Designing a nanobody against limonene-1,2-epoxide hydrolase

Target, limonene-1,2-epoxide hydrolase from Alphaproteobacteria: MSHRATLEALFDDWWAGRLEAIADRFAADAVWHFSAATKPPAIGREAIMAFLTAYAAGAVATRLRLLRAAEDGDTLFIEAVEDFDTAAGRSVLVPYAGVLTFRDGLITDWRDYFDRALVDGQITGTAALPDYAQDLLEPPGR

Starting nanobody, numbered sequentially along the chain: DVQLQASGGGSVQAGGSLRLSCVASQNIDDFKFIGWYRQVPGSQRERVALIERGEPHYAGSVEGRFTISRDNAKNSIYLQMNNLKPEDSAVYYCRAYTYDDYWGQGTQVTVSS

The two are predicted to dock like this:
């Protein structure tokens, strides 16, 4: 299974609420920078499971869309969009770039880069994805 | 391809009730989520109620007043809206998601004070 296909299967598990299945796709020593440079990483499956559980408690109607990907050996580079509704019903739109490293079909490192302040503003209702950034929700050339 | 047809909107006095219907072109259980969103002109669409993995989810502003339900035999979902307020006035949209995002035609709800 390609690294891209493994990630797409992870997105399906996320959708189904199969949180243990997601965590099992990580190596036991995996490091997930789920908010690179702005929050401490989740290190190991227990911490990854704790992050997934907290996310699931606060997010409704999550869509994880993979826009583009490129593989270089065991590294997968992605451009993606995450969107979800808060408990209050606000839509949160998160265009992001990511870098994943695999070993023996398991994720050992995952780094997600996005604007955390913009995400937090959308959650609280004090910001929105600007009009000039709307094209980040689709692949280039639209 | 998924088709969604929403109906049941109308005008009502504050405190009244309406029931919205959405008929899908396939079984409700085939969707990752399906439900209702609303939009006031100049604002983004907001979630009102939806069913995700068999569980209902409500916006805080409608909880206790609105009830989402389904009838799989009719490929339909419903939104029972009780104790309506002027703030509930909006165009209501049915939305369904699987691997693609599908939106129905809106139905107008107008609540007079």
């Amino acid at each position: 299974m390609s690294h891209r296909a493994t990630l797409e299967a992870l997105f399906d598990d996320w959708w189904a609420g199969r949180l243990e299945a997601i965590a099992d796709r990580f190596a036991a020593d995996a490091v997930w920078h789920f908010s690179a440079a702005t929050k401490p990483p989740a290190i190991g499956r227990e911490a990854i499971m704790a992050f997934l559980t907290a996310y699931a408690a606060g997010a409704v109607a999550t869509r994880l869309r993979l826009l583009r990907a490129a593989e270089d050996g065991d590294t997968l580079f992605i451009e993606a969009v995450e969107d979800f509704d808060t408990a209050a019903g606000r839509s949160v739109l998160v265009p992001y770039a990511g870098v994943l490293t695999f070993r023996d079909g398991l994720i050992t490192d995952w780094r997600d880069y996005f604007d955390r302040a913009l995400v937090d503003g959308q959650i609280t209702g004090t910001a929105a994805l600007p009009d000039y950034a709307q094209d980040l929700l689709e692949p280039p050339g639209r | 391809d998924v088709q969604l047809q929403a109906s049941g909107g109308g005008s009502v006095q504050a405190g009244g009730s309406l029931r919205l219907s959405c008929v899908a072109s396939q079984n409700i259980d085939d969707f990752k989520f399906i439900g209702w969103y609303r939009q006031v002109p100049g604002s983004q669409r907001e979630r009102v109620a939806l069913i995700e993995r068999g569980e209902p989810h409500y916006a805080g502003s409608v909880e206790g007043r609105f009830t989402i339900s389904r009838d799989n035999a009719k490929n339909s979902i419903y939104l029972q809206m009780n104790n309506l307020k002027p703030e509930d006035s909006a165009v209501y949209y049915c939305r369904a998601y699987t691997y693609d995002d599908y939106w129905g035609q809106g139905t107008q709800v107008t609540v007079s004070s």

All structures and binding effects here are computed predictions, not measurements.

Design 1. Leu50Met alters a CDR2 residue that only grazes the target's Val60 and Ala61. Is predicted binding increased, decreased or unchanged? Result: Greatly decreased. No reliable binding pose emerges, and the starting nanobody remains the baseline. Such light contacts do not explain the loss, though branched leucine may support the binder's surface in a way that flexible methionine cannot.

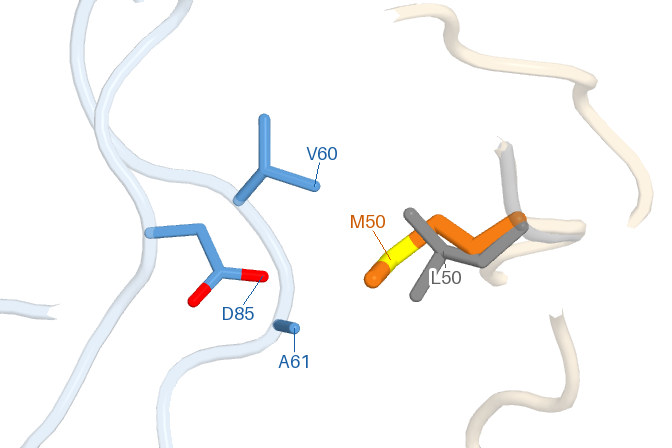
Leu50Met overlaid on the earlier pose near Val60, Ala61 and Asp85, with the old side chain gray, the new one orange and target residues blue. Dashes in these pictures mark polar contacts in a single prediction; some don't hold up in repeat predictions, and the text doesn't count them.

Design 2. Tyr97Asp replaces a CDR3 ring that rests against the target's Trp15 and Arg63. Would the variant be expected to bind better or worse than the baseline? Result: Better, and it becomes the baseline. Asp97 hydrogen-bonds to Trp15 and forms a salt bridge with Arg63, so charge pairing probably suits this spot better than aromatic bulk. The binder's Lys32 trades its salt bridge with Asp12 for hydrogen bonds to the Trp15 and Thr62 backbones, and its Gln44 reaches the backbone of the target's Leu129.

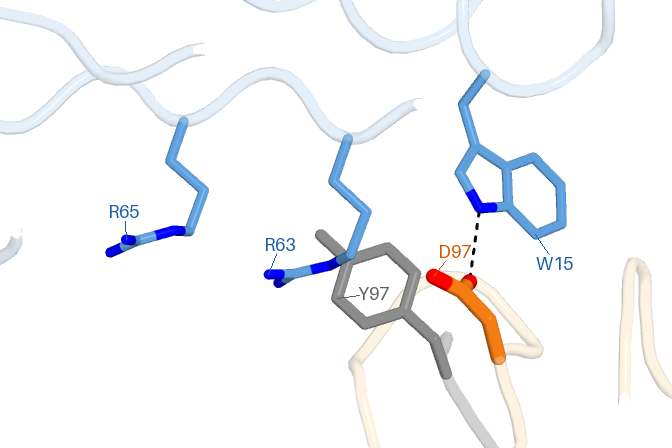
Tyr97Asp with the target's Trp15, Arg63 and Arg65.

Design 3. Asp101Glu lengthens a CDR3 side chain that lies against the target's Arg63 and forms a salt bridge with it. Is this predicted to strengthen or weaken binding? Result: Predicted to weaken it sharply. The model cannot place the binder with confidence. Since the charge is preserved, aspartate's shorter reach probably matters.

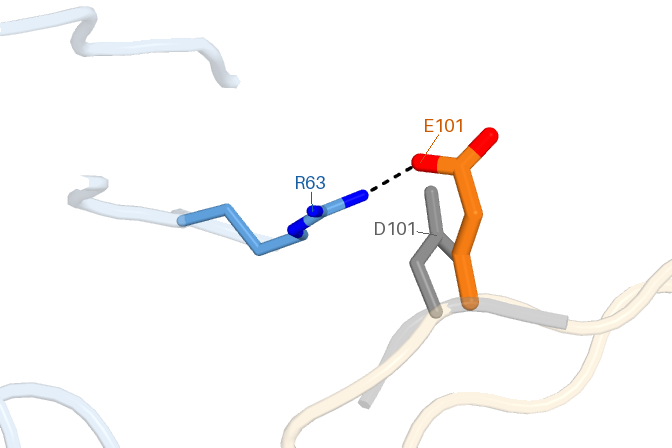
Asp101Glu beside the target's Arg63.

Design 4. Glu52Gln removes the charge from a CDR2 residue that hydrogen-bonds to the backbone of the target's Ala61. Does it weaken the modelled interaction? Result: Yes, it does. Gln52 keeps the hydrogen bond, but the binder's framework residue Gln44 loses touch with the target's Ser91, Ala128 and Leu129. The charge may help seat the nanobody as a whole, although the local contacts do not show how.

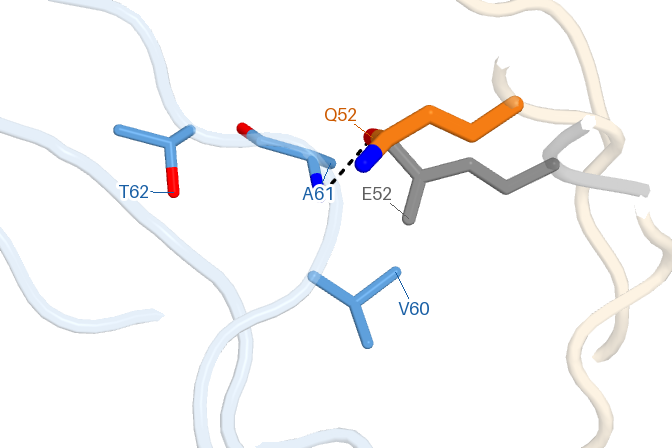
Glu52Gln with the target's Val60, Ala61 and Thr62.

Design 5. Tyr99Ile replaces a CDR3 tyrosine that hydrogen-bonds to the target's Asp12 and leans on both Asp12 and Trp15. What is the predicted consequence? Result: Much reduced binding. No dependable pose is found. Isoleucine is shorter and has no polar tip to offer Asp12, which may leave this end of the loop unanchored.

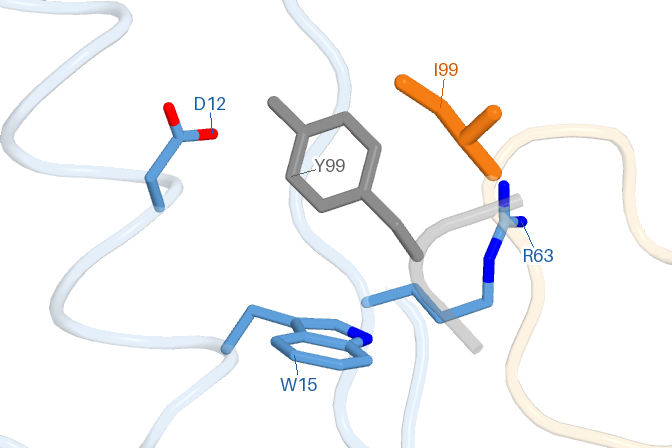
Tyr99Ile superimposed on the earlier pose, with the target's Asp12, Trp15 and Arg63.

Design 6. Thr98Ser removes a methyl group from a CDR3 residue that just brushes the target's Trp15. In the prediction, does it help, hurt or make no difference? Result: It helps, and this design becomes the baseline. Ser98 touches Trp15 just as lightly, and the binder's Arg47 even loses its salt bridge with the target's Asp85. The contacts do not account for the gain; perhaps the loop settles more easily without threonine's branch.

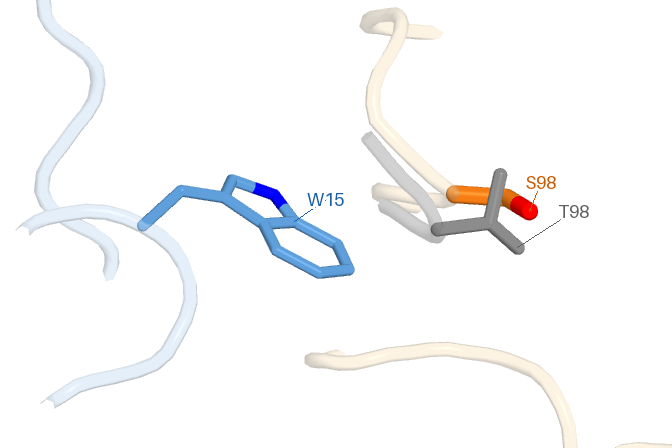
Thr98Ser next to the target's Trp15.

Design 7. Ser98Gly removes the rest of that side chain, which has only slight contact with the target's Trp15. Does computed binding rise, fall or hold steady? Result: It falls. Gly98 still skims Trp15, but its neighbor Tyr99 loses its hold on the target's Asp12 and Trp15. The return of the Arg47 salt bridge and the packing of Asp97 against the target's Arg63 do not compensate. Glycine may make the loop too flexible to position residue 99.

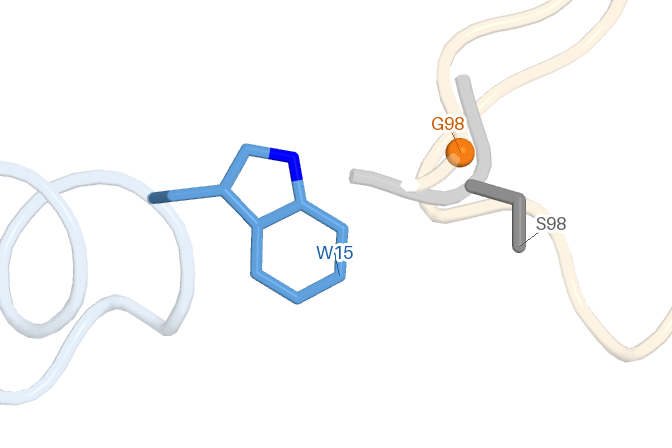
Ser98Gly next to the target's Trp15.

Design 8. Asp101Ile puts a hydrocarbon side chain in place of the acid lying against the target's Arg63. Should we expect better or worse binding than the baseline? Result: Far worse. The modelled complex has no trustworthy arrangement. Isoleucine cannot balance the arginine's charge, and its branched shape may also fit poorly where even glutamate is unfavorable.

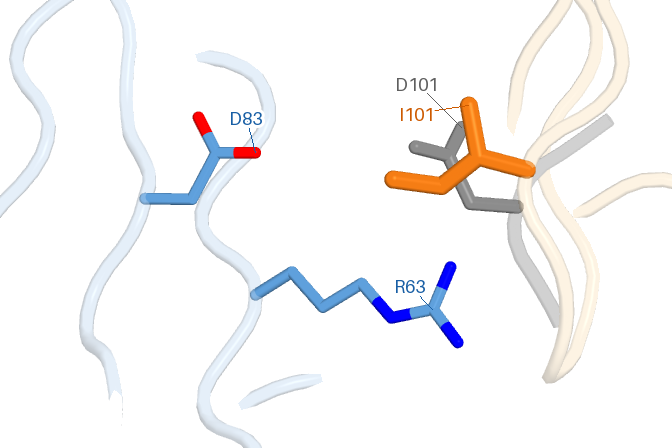
Asp101Ile with the target's Arg63 and Asp83.

Design 9. Arg53Thr shortens a CDR2 residue that hydrogen-bonds to the backbones of the target's Trp15 and Ala16 and rests on Ala16. Is binding predicted to become stronger or weaker? Result: Much weaker. No convincing pose remains. Arginine's long side chain can donate hydrogen bonds to backbone carbonyls at the end of this target helix, and threonine probably cannot reach them.

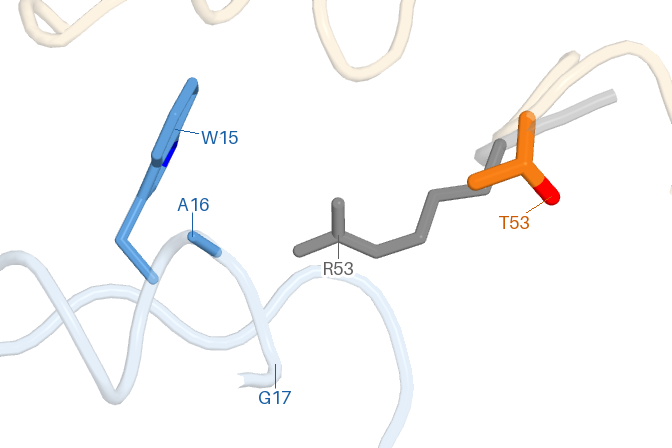
Arg53Thr with the target's Trp15, Ala16 and Gly17.

Design 10. Phe33Trp enlarges a CDR1 ring that sits against the target's Ala61. Does this loosen the predicted interaction? Result: Yes, severely. The binder's placement becomes uncertain. The site seems to suit phenylalanine's size and shape, with too little room for a fused double ring.

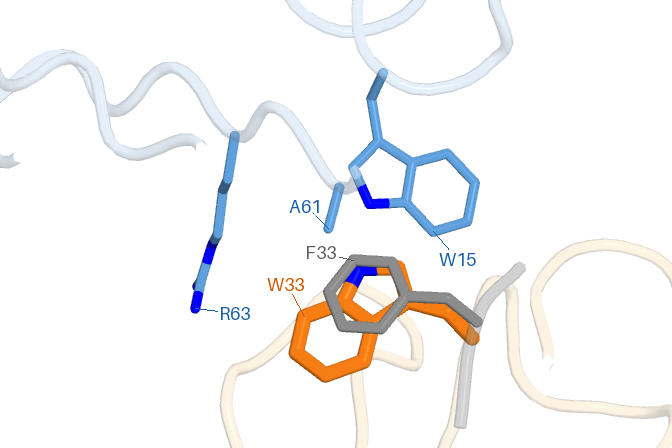
Phe33Trp with the target's Trp15, Ala61 and Arg63.

Design 11. Phe33Asn exchanges the same ring, packed against the target's Ala61, for a small polar amide. How is binding expected to respond? Result: It is greatly reduced. Asn33 makes only glancing contact with Ala61. Taken with the tryptophan variant, this suggests that the position needs a nonpolar group that fills the space without crowding it.

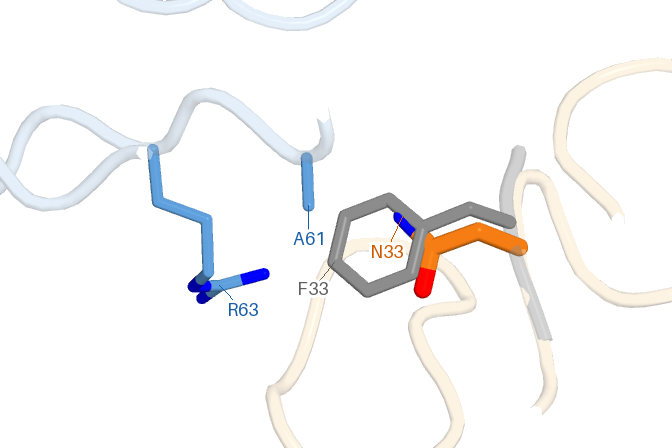
Phe33Asn with the target's Ala61 and Arg63.

Design 12. Tyr99Thr removes the ring that hydrogen-bonds to the target's Asp12 and packs against Asp12 and Trp15, at a position whose backbone also bonds to Arg63. Is the predicted effect helpful, harmful or neutral? Result: Harmful. Thr99 makes no lasting contact with the target. The binder's Ser98 gains a backbone hydrogen bond to Trp15, while its Asp97 shifts its packing from Trp15 to Arg63. A hydroxyl apparently achieves little on a side chain too short to reach Asp12.

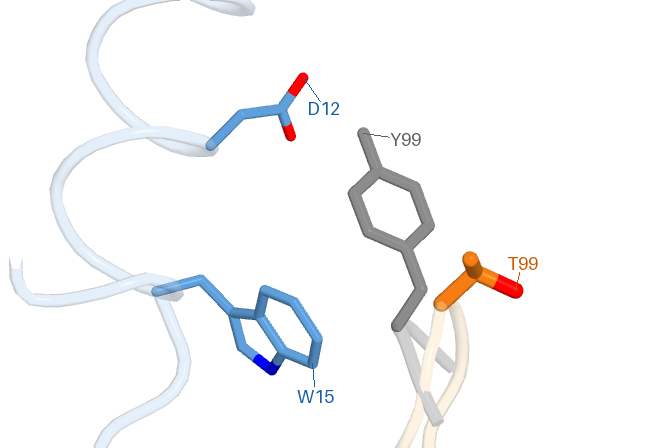
Tyr99Thr with the target's Asp12 and Trp15.

Design 13. Arg53Ser places a small hydroxyl side chain where arginine bonds to the backbones of the target's Trp15 and Ala16. Is modelled binding increased, decreased or unchanged? Result: Strongly decreased. As with threonine, no credible pose appears. Serine is unbranched, so the shared problem is more likely the loss of arginine's reach and charge than crowding.

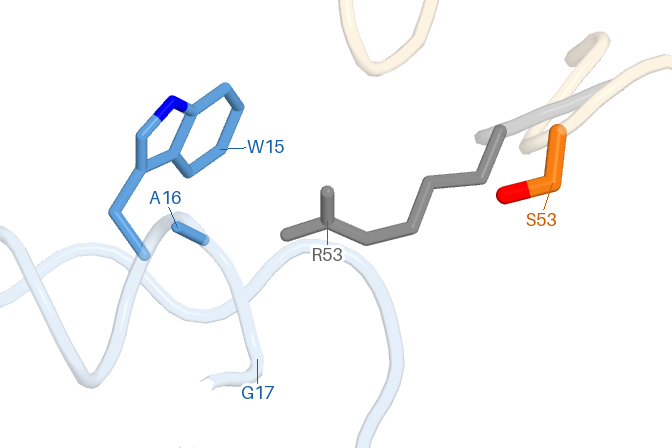
Arg53Ser with the target's Trp15, Ala16 and Gly17.

Design 14. Asp97Trp puts a large aromatic group in place of the acid that pairs with the target's Arg63 and both packs against and hydrogen-bonds to Trp15. Would predicted binding be better or worse than the baseline's? Result: Much worse. Trp97 lies against Trp15 and Arg63 without those polar bonds, and the pose shifts. The binder's Lys32 loses its bonds to the Trp15 and Thr62 backbones, and its Tyr99 stops packing on Asp12. As with the original tyrosine, ring packing seems a poor substitute for a compact acid.

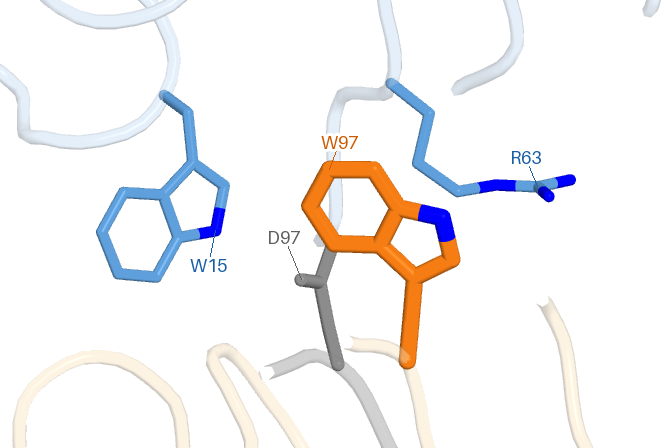
Asp97Trp with the target's Trp15 and Arg63.

Design 15. Tyr99Lys introduces a positive charge where tyrosine hydrogen-bonds to the target's Asp12, leans on Asp12 and Trp15, and bonds through its backbone to Arg63. Is it predicted to strengthen or weaken binding? Result: Predicted to strengthen it, giving a new baseline. Lys99 forms a salt bridge with Asp12 and still packs against Trp15, though the binder's Gln44 loses a hydrogen bond to the target's Gln122. Lysine and tyrosine both offer length and a polar tip, a combination that isoleucine and threonine lack, and lysine's charge probably gives it the edge.

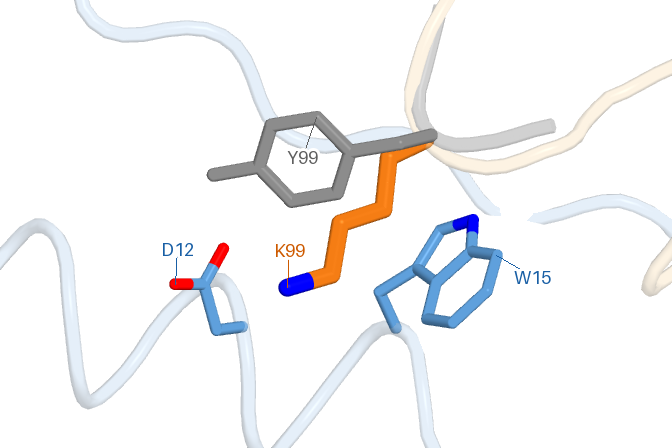
Tyr99Lys with the target's Asp12 and Trp15.

Design 16. Asp101Tyr substitutes an aromatic ring for the acid that rests on the target's Arg63 and forms a salt bridge with it. Does the computed interaction weaken? Result: Yes, greatly. The model yields no reliable pose. Tyrosine can stack on arginine in principle, but this site appears to need both aspartate's charge and its small size.

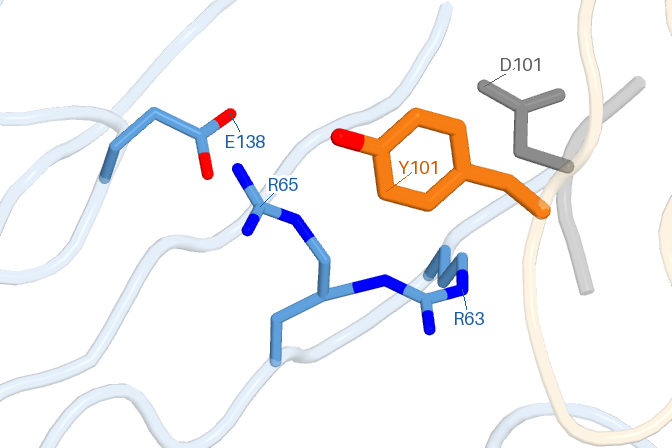
Asp101Tyr with the target's Arg63, Arg65 and Glu138.

The best design overall is design 15, carrying Tyr97Asp + Thr98Ser + Tyr99Lys. It is predicted to bind far better than the starting nanobody, with moderate confidence in the modelled interface.

Final sequence: DVQLQASGGGSVQAGGSLRLSCVASQNIDDFKFIGWYRQVPGSQRERVALIERGEPHYAGSVEGRFTISRDNAKNSIYLQMNNLKPEDSAVYYCRADSKDDYWGQGTQVTVSS

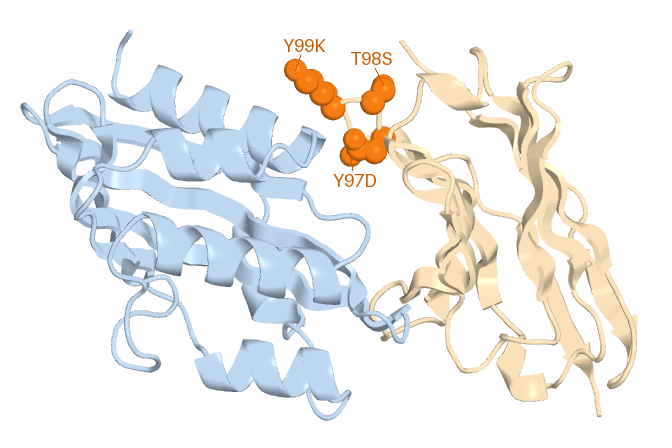
The final complex, with the target pale blue, the binder pale orange and the mutated side chains as orange spheres.

Against this target, the predictions favor a CDR3 that matches charges with side chains of the right length. Short acids at binder positions 97 and 101 pair with the target's Arg63, and a long, basic residue at 99 lies along Trp15 to reach Asp12. Between them, serine at 98 fares better than threonine or glycine. Elsewhere in the binder, the models prefer Phe33 against Ala61, Glu52 at the Ala61 backbone, Arg53 at the Trp15 and Ala16 backbones, and leucine over methionine at 50.

Other binder residues also carry the modelled interface but remain untested. Lys32 bonds to the target's backbone, His57 rests on Val60, and Arg95 pairs with Asp83. In the framework, Tyr37 and Arg47 hold Asp85, while Gln44 and Arg45 bond to Ser91.

The predictions argue against aromatic rings at 97 or 101, short side chains at 53 or 99, a bulkier or small polar residue at 33, and loss of the charge at 52. Even a conservative swap such as Asp101Glu can carry a large predicted cost.